# Nanobody recognition of a polymerase beta nucleotidyltransferase domain-containing protein

The target, from Bacillota: MNFGLKDEDLDELNNLFGRYPEVEKVIIFGSRAMGNYKKGSDVDLAITGKEVTQETINQINYWLNEESSMPYFFDVIQYEQISNESLKQHIEENGYSLPLY

The starting nanobody, numbered sequentially along its chain: QVQLVESGGGSVQAGGSLRLSCAASGNISSIKTLGWFRQAPGKEREGVAALLIRRGTTYYADSVKGRFTVSLDNAKNTVYLQMNSLKPEDTALYYCAAALFSLSFAWSPDGFYDYWGQGTQVTVSA

Structure prediction before any mutation:
Amino acid sequence: MNFGLKDEDLDELNNLFGRYPEVEKVIIFGSRAMGNYKKGSDVDLAITGKEVTQETINQINYWLNEESSMPYFFDVIQYEQISNESLKQHIEENGYSLPLY
Amino acid sequence: QVQLVESGGGSVQAGGSLRLSCAASGNISSIKTLGWFRQAPGKEREGVAALLIRRGTTYYADSVKGRFTVSLDNAKNTVYLQMNSLKPEDTALYYCAAALFSLSFAWSPDGFYDYWGQGTQVTVSA
């Protein structure tokens, strides 16, 4: 299951997240997790970890969208900061943990 | 906290136009999606249009495509809904809503929106 990503894209994500030991899980959600994505769909990621900070999220968002050569727009959020119950439920019901850590 | 205040509602004859405004204040830098919803008497609230702030992507309900246009004035922190070719079935209380997440995957369900205005009435007579 690759969510419309190439194997080398998943490897790049794994290498990036490995630089952040505070990241405990990375969950893909949204249209790519539901299987109804389009070629231009965002890659929606929720990150968990008790030591994850806003700086962690900012650096990952910056790298993925500004420095990476991958041809996607990434939307990375911190799971523990989600207050919207519908979004939490969507991630819990439709999200997939990436095999990164 | 985010506050949303709608204006621009009113009465118009079928075929007419109205422009709704929604002024946002407070921690507006946290807003990722702005949406317009409507609720007619005895009906469930339904999504009408939405705008994703970062990329400007817009979404519309099929019932309003080609007639309604959502737009954002960043300088005024105001989102607009231009409603043309109005029909009696467009009669409803119209709400502005804001979400703290980019809702490209689910712009129309109202549960994903975190902040709401109090609504402005639009009445379209035959």

All structures and binding effects described here are computed rather than measured.

## 1. R54->P + F101->W

The binder's R54, in CDR2, only brushes the target, while F101, in CDR3, rests against target I77, I82 and L87. At first pass, the pair is predicted to help binding and becomes the reference, the design to beat.

P54 makes no lasting contact. W101 keeps all three hydrophobic partners and adds target Q81. The larger ring probably covers this patch better, although the proline may also contribute.

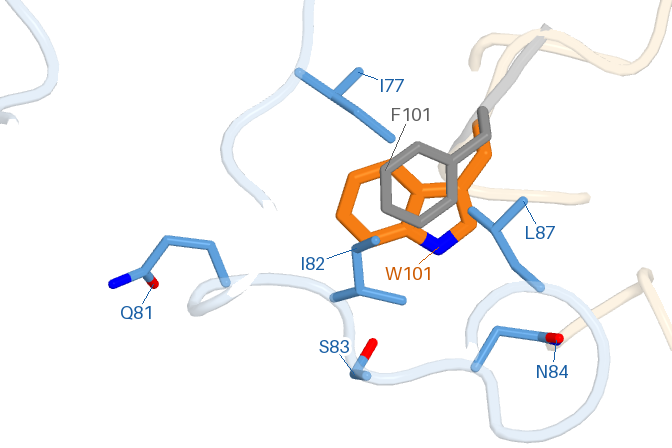
F101->W near target I77, Q81, I82 and L87, with the old side chain gray, the new one orange and target residues blue. These views use one predicted model apiece and draw its polar contacts as dashes; a bond that most other predictions lack is treated as absent in the text.

## 2. S102->N + S104->N + Y113->F

In CDR3, S102 grazes target D42 and D75, S104 hydrogen-bonds to D42, and Y113 grazes target N84. These mutations within the binding region strongly disfavor predicted binding and are dropped.

The binder adopts a different pose, with N102 at target E93 and G95 through S97, N104 at target M1, and F113 without a stable partner. The new hydrogen bonds seem a poor substitute for the original arrangement.

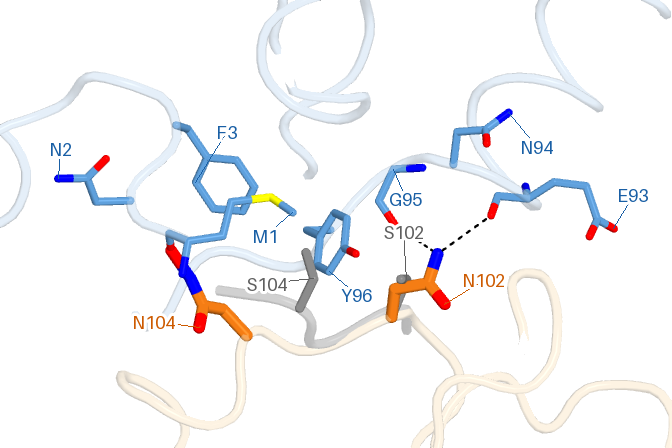
S102->N + S104->N near target M1, E93, G95 and Y96, with the old binder laid onto the new pose.

## 3. S102->N + S104->N

The same two serines beside target D42 change, while Y113 stays. Introduced into this binder, the pair severely impairs modelled binding and is set aside.

No reliable pose emerges, so contacts offer no explanation. The previous variant's setback evidently does not require Y113->F.

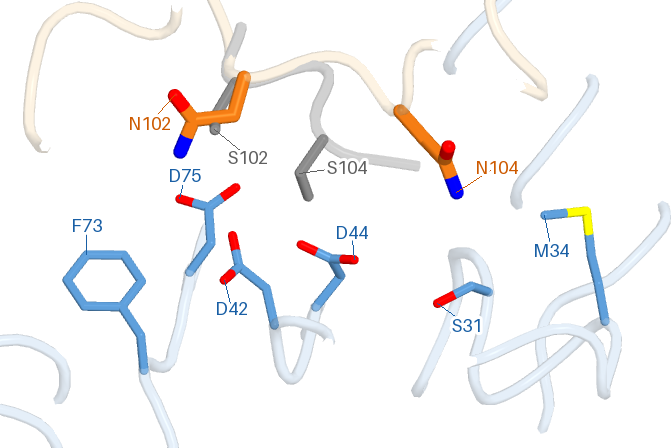
S102->N + S104->N near target D42, D44 and D75, with the variant laid onto the reference pose.

## 4. S104->N + P109->E + G111->P

Binder S104 hydrogen-bonds to target D42, P109 has no lasting contact, and the G111 backbone bonds to target N84 and S86. This variant is a stronger predicted binder and becomes the reference.

N104 lies against D42 and hydrogen-bonds to target D44. P111 keeps both backbone bonds, and E109 stays clear of the target. The longer amide may suit the acidic pair, and proline may stiffen the loop, but their effects cannot be separated.

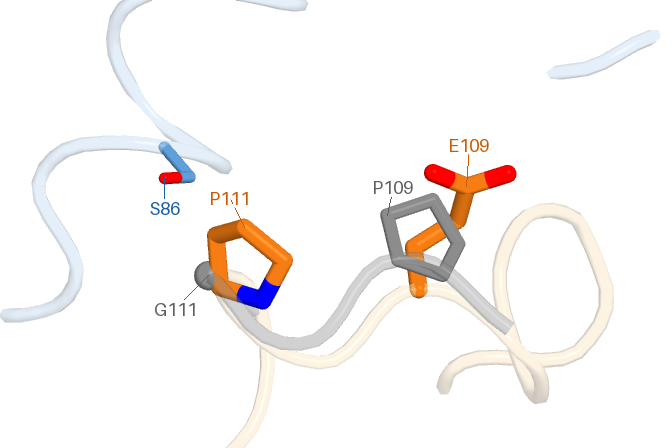
G111->P + P109->E, shown with target S86.

## 5. R55->T + F112->Y + Y113->W

Binder R55, in CDR2, forms a salt bridge with target D42 and leans on target F73. F112 contacts target S86, L87 and H90 and bonds to N84 through its backbone, while Y113 grazes N84. A first look predicts that the set badly hurts binding, so the reference stands.

Y112 and W113 reproduce the old contacts. T55 still meets F73 but cannot form the salt bridge, making the lost charge a plausible cause.

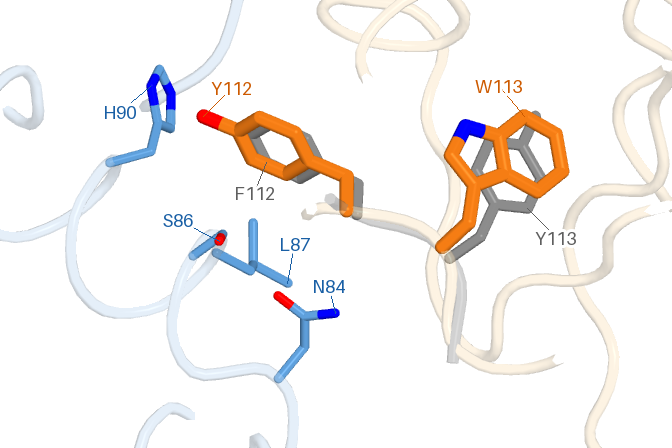
F112->Y + Y113->W near target N84, S86, L87 and H90.

## 6. F112->V + Y113->W

Binder F112 lies against target S86, L87 and H90, and Y113 skims N84. Together, these mutations strongly disfavor computed binding and are discarded.

The complex cannot be placed with confidence. Valine may be too short to replace the ring, though W113 could share responsibility.

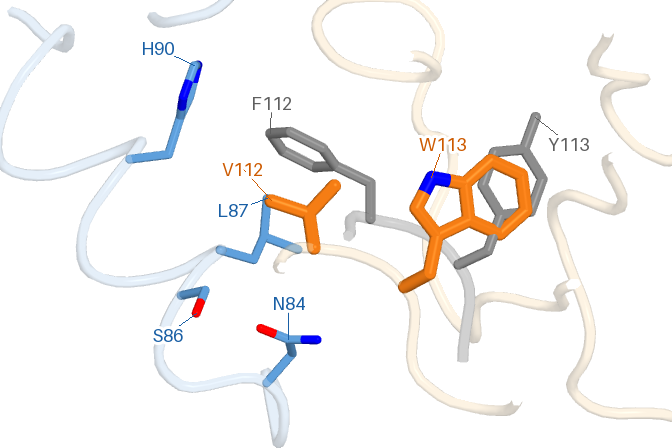
F112->V + Y113->W beside target N84, S86, L87 and H90.

## 7. S102->N

Binder S102 now makes only a glancing contact with target D75. Introduced alone, the mutation improves predicted binding and joins the reference.

N102 hydrogen-bonds to target D42 and rests against D75, suggesting that its extra reach helps it span the two. The same asparagine pair at 102 and 104 fared poorly in variant 3, which lacked E109 and P111. Loop context therefore appears to matter, perhaps through the proline's restraint on the backbone.

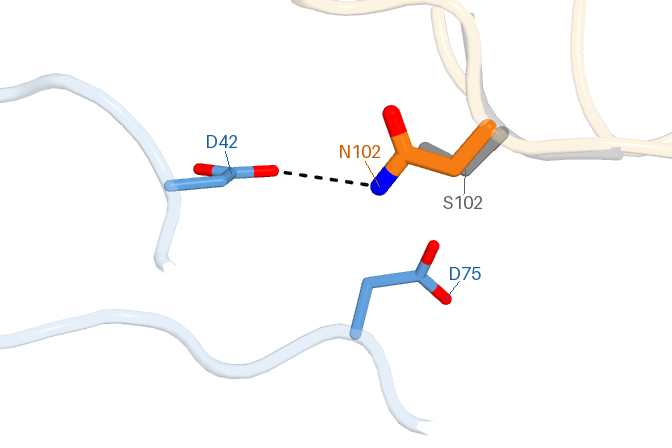
S102->N near target D42 and D75.

## 8. F112->Y

The ring of binder F112 meets target S86, L87 and H90. The variant is predicted to bind about as well as the reference, which keeps phenylalanine.

Y112 preserves these contacts and the backbone bond to N84, so the hydroxyl seems tolerated but unproductive. This points to R55->T or Y113->W as the likelier liability in variant 5.

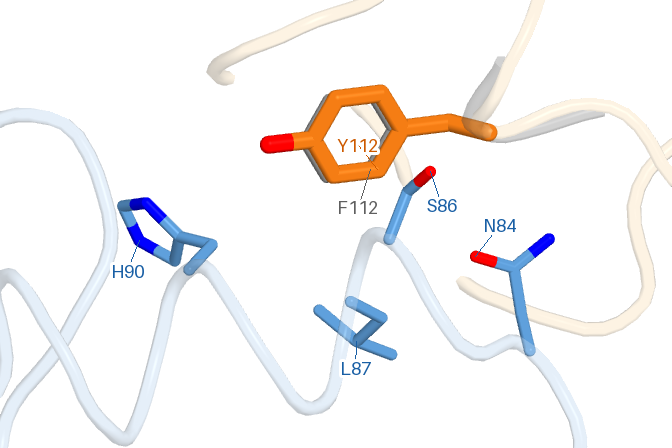
F112->Y near target N84, S86, L87 and H90.

## 9. L52->F + L100->R + Y113->F

Binder L52 (CDR2), L100 and Y113 (CDR3) lightly touch target D42, S83 and N84, respectively. On a quick assessment, the set is expected to hurt binding greatly and is not kept.

F52 gains contact with target F73, R100 hydrogen-bonds to S83, and F113 still grazes N84. However, binder F105 loses target M34, and P111 loses its bond to S86. Gains at the margin may come at the cost of seating CDR3 properly.

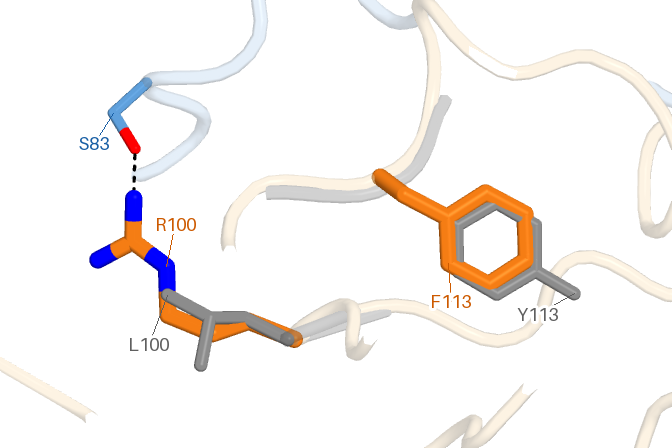
L100->R + Y113->F, shown with target S83.

## 10. N104->R + F105->L + F112->L

Binder N104 engages target D42 and D44. F105 nestles among target F29, G30, S31, M34, L87 and H90, and F112 shares the last two. These mutations at the interface strongly disfavor predicted binding, leaving the reference unchanged.

No dependable pose is found. Arginine complements the aspartates in charge but may be too long, and two leucines may underfill the space left by two rings.

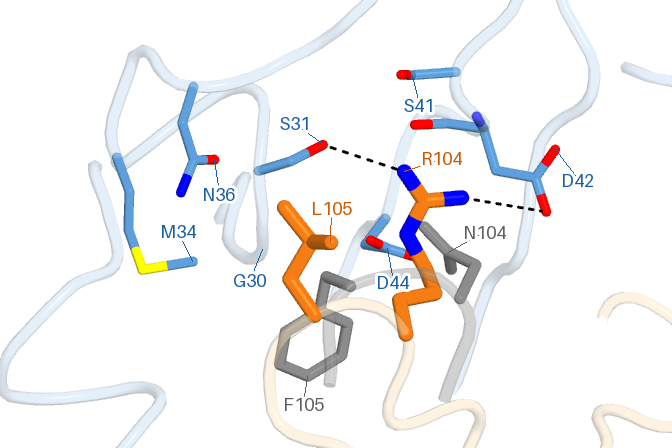
F105->L + N104->R near target G30, S31, M34, D42 and D44.

## 11. W101->M

Binder W101 covers target I77, Q81, I82 and L87. In this binder, methionine sharply impairs modelled binding, so tryptophan stays.

M101 retains only I77 and L87, and binder P111 loses its bond to target S86. Hydrophobicity alone appears insufficient: a broad, rigid ring probably both covers the patch and steadies the loop.

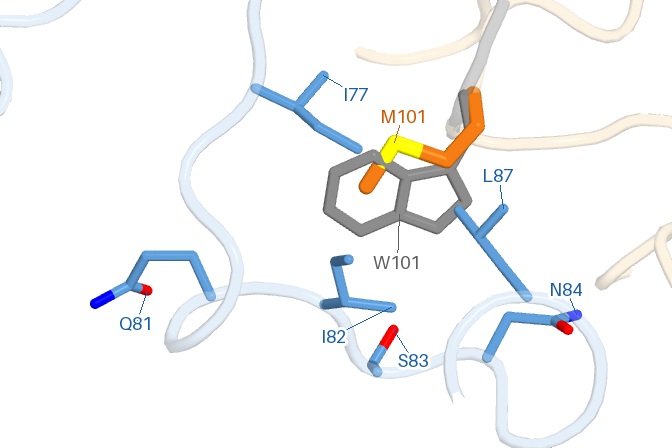
W101->M near target I77, Q81, I82 and L87.

## 12. N102->Y + F112->L

Binder N102 bridges target D42 and D75, while F112 contacts target S86, L87 and H90. The variant is expected to be a far weaker binder and is dropped.

Y102 keeps D75 but loses the D42 bond, and L112 misses H90. Binder N104 also stops resting against D42, and F105 loses target S31 and M34. Either mutation may have unseated the loop.

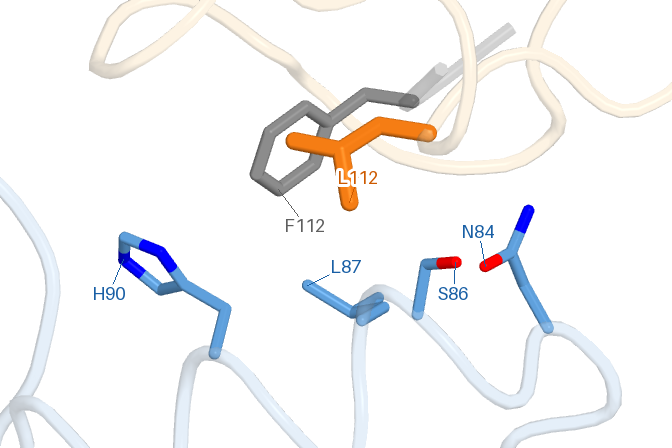
F112->L near target N84, S86, L87 and H90.

## 13. L52->E + N102->V + D114->T

Binder L52 grazes target D42, N102 hydrogen-bonds to it, and D114 hydrogen-bonds to target N84. At first pass, the set seems very damaging to predicted binding and is not retained.

The pose is uncertain. Glutamate could repel D42, valine has no side-chain donor, and threonine may not preserve the N84 bond.

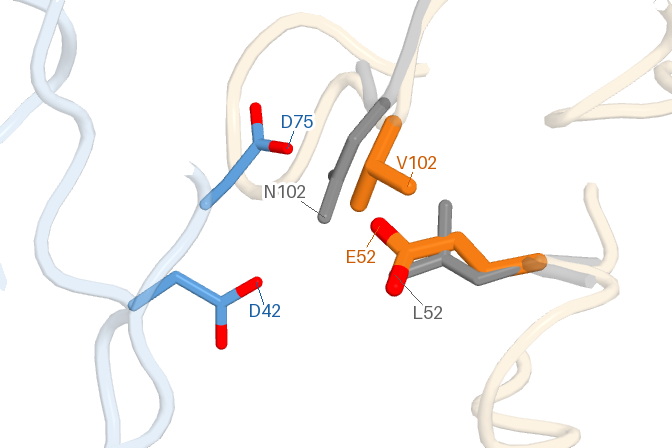
N102->V + L52->E near target D42 and D75, with the variant laid onto the reference pose.

## 14. R55->Y + W101->F + F112->Y

Binder R55 pairs with target D42, W101 covers the patch around target I82, and F112 meets target L87 and H90. This combination strongly disfavors computed binding, and the reference holds.

No trustworthy pose results. Since Y112 is tolerated alone, suspicion falls on the removed charge and the smaller ring at 101.

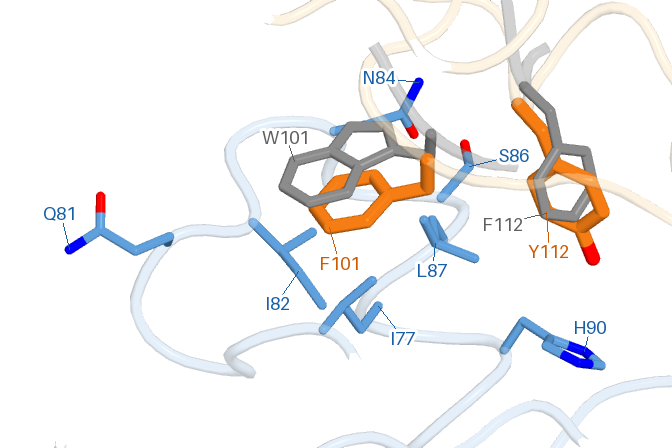
W101->F + F112->Y near target I77, Q81, I82, L87 and H90.

## 15. N104->S + P111->G

Binder N104 engages target D42 and D44, and the P111 backbone bonds to target N84 and S86. Restoring the starting residues impairs predicted binding, so both reversions are dropped.

S104 bonds to D42 but misses D44, while G111 keeps both backbone bonds. Shorter reach, greater flexibility or both may be responsible. E109 is still present, so it cannot sustain the advantage by itself.

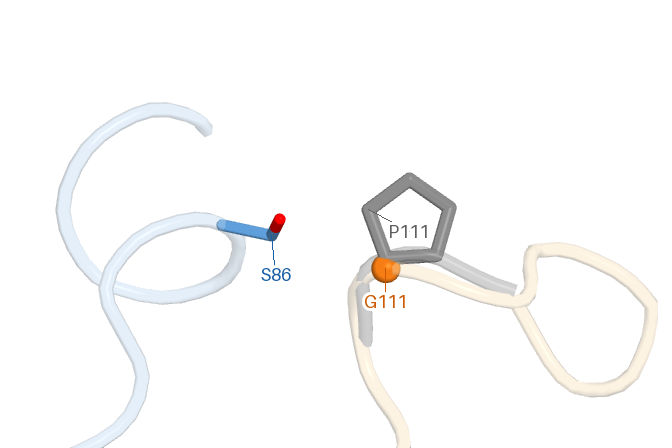
P111->G, shown with target S86.

## 16. W101->F + N102->S + N104->S

Binder W101 reaches target Q81 beside the hydrophobic patch, while N102 and N104 hydrogen-bond to target D42 and D44, respectively. This variant is modelled as a weaker binder and is not adopted.

F101 loses Q81, S102 bonds to target D75 instead of D42, and S104 only skims D42 and D44. The smaller side chains appear to engage the same site less fully.

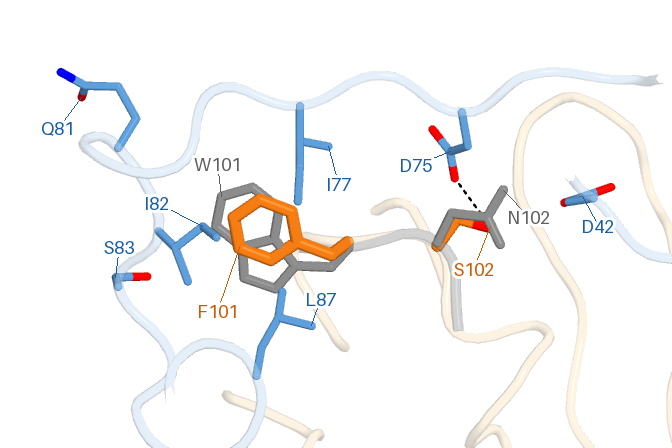
W101->F + N102->S near target D42, D75, I77, Q81, I82 and L87.

## 17. L100->F + F112->L + Y113->V

Binder L100 and Y113 graze target S83 and N84, while F112 sits against target S86, L87 and H90. A first look predicts a large loss of binding, and the reference stays.

The pose is unresolved. Losing the ring at 112 is a plausible cause, but the other two mutations could also disturb the loop.

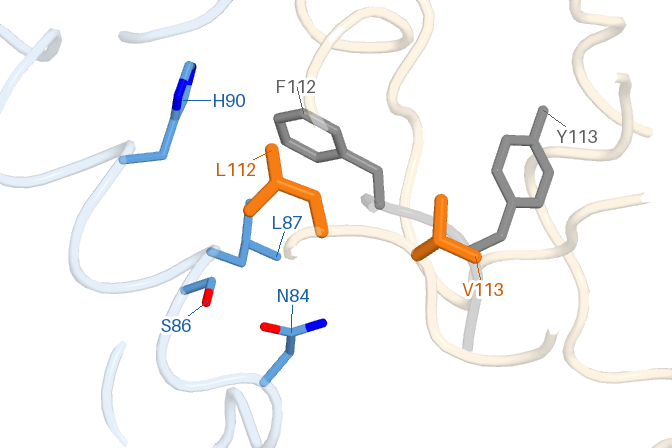
F112->L + Y113->V near target N84, S86, L87 and H90.

## What the target favors

The best design is variant 7, carrying R54->P + F101->W + S102->N + S104->N + P109->E + G111->P. Its modelled interface is confident, and it is predicted to bind far better than the starting nanobody.

Its sequence: QVQLVESGGGSVQAGGSLRLSCAASGNISSIKTLGWFRQAPGKEREGVAALLIPRGTTYYADSVKGRFTVSLDNAKNTVYLQMNSLKPEDTALYYCAAALWNLNFAWSEDPFYDYWGQGTQVTVSA

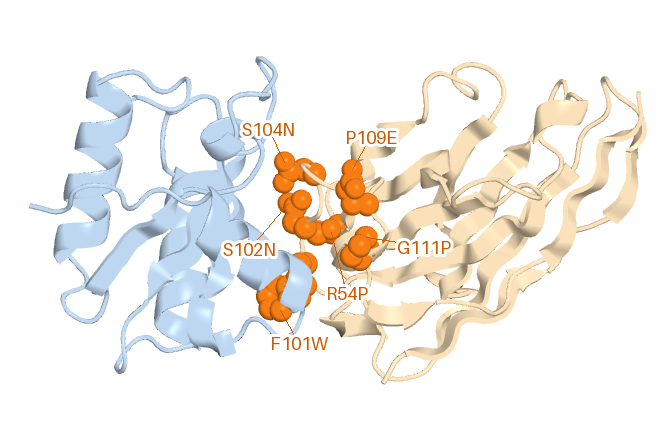
The final complex, with the target pale blue, the binder pale orange and side chains that differ from the start as orange spheres.

The predictions favor three aromatic anchors in CDR3. Tryptophan at 101 covers target I77, Q81, I82 and L87. Phenylalanine at 105 fills the site between target F29, M34 and H90, and phenylalanine or tyrosine at 112 meets S86, L87 and H90. The case against a non-aromatic replacement is direct at 101, but rests on combined mutations at 105 and 112.

At the target's acidic D42, D44 and D75, the predictions favor arginine at binder position 55 and asparagines at 102 and 104, the latter pair in a loop that also carries E109 and P111. On the other side, target N84 takes hydrogen bonds from binder D114 and the backbone at 111 and 112, with P111 also bonding to S86.

The modelled results argue against shrinking the aromatic anchors, removing the charge at 55, or swapping the asparagines for bulky or nonpolar residues. Positions 52, 100 and 113 also call for caution: they make little contact, yet every combination that alters them is predicted to bind far worse.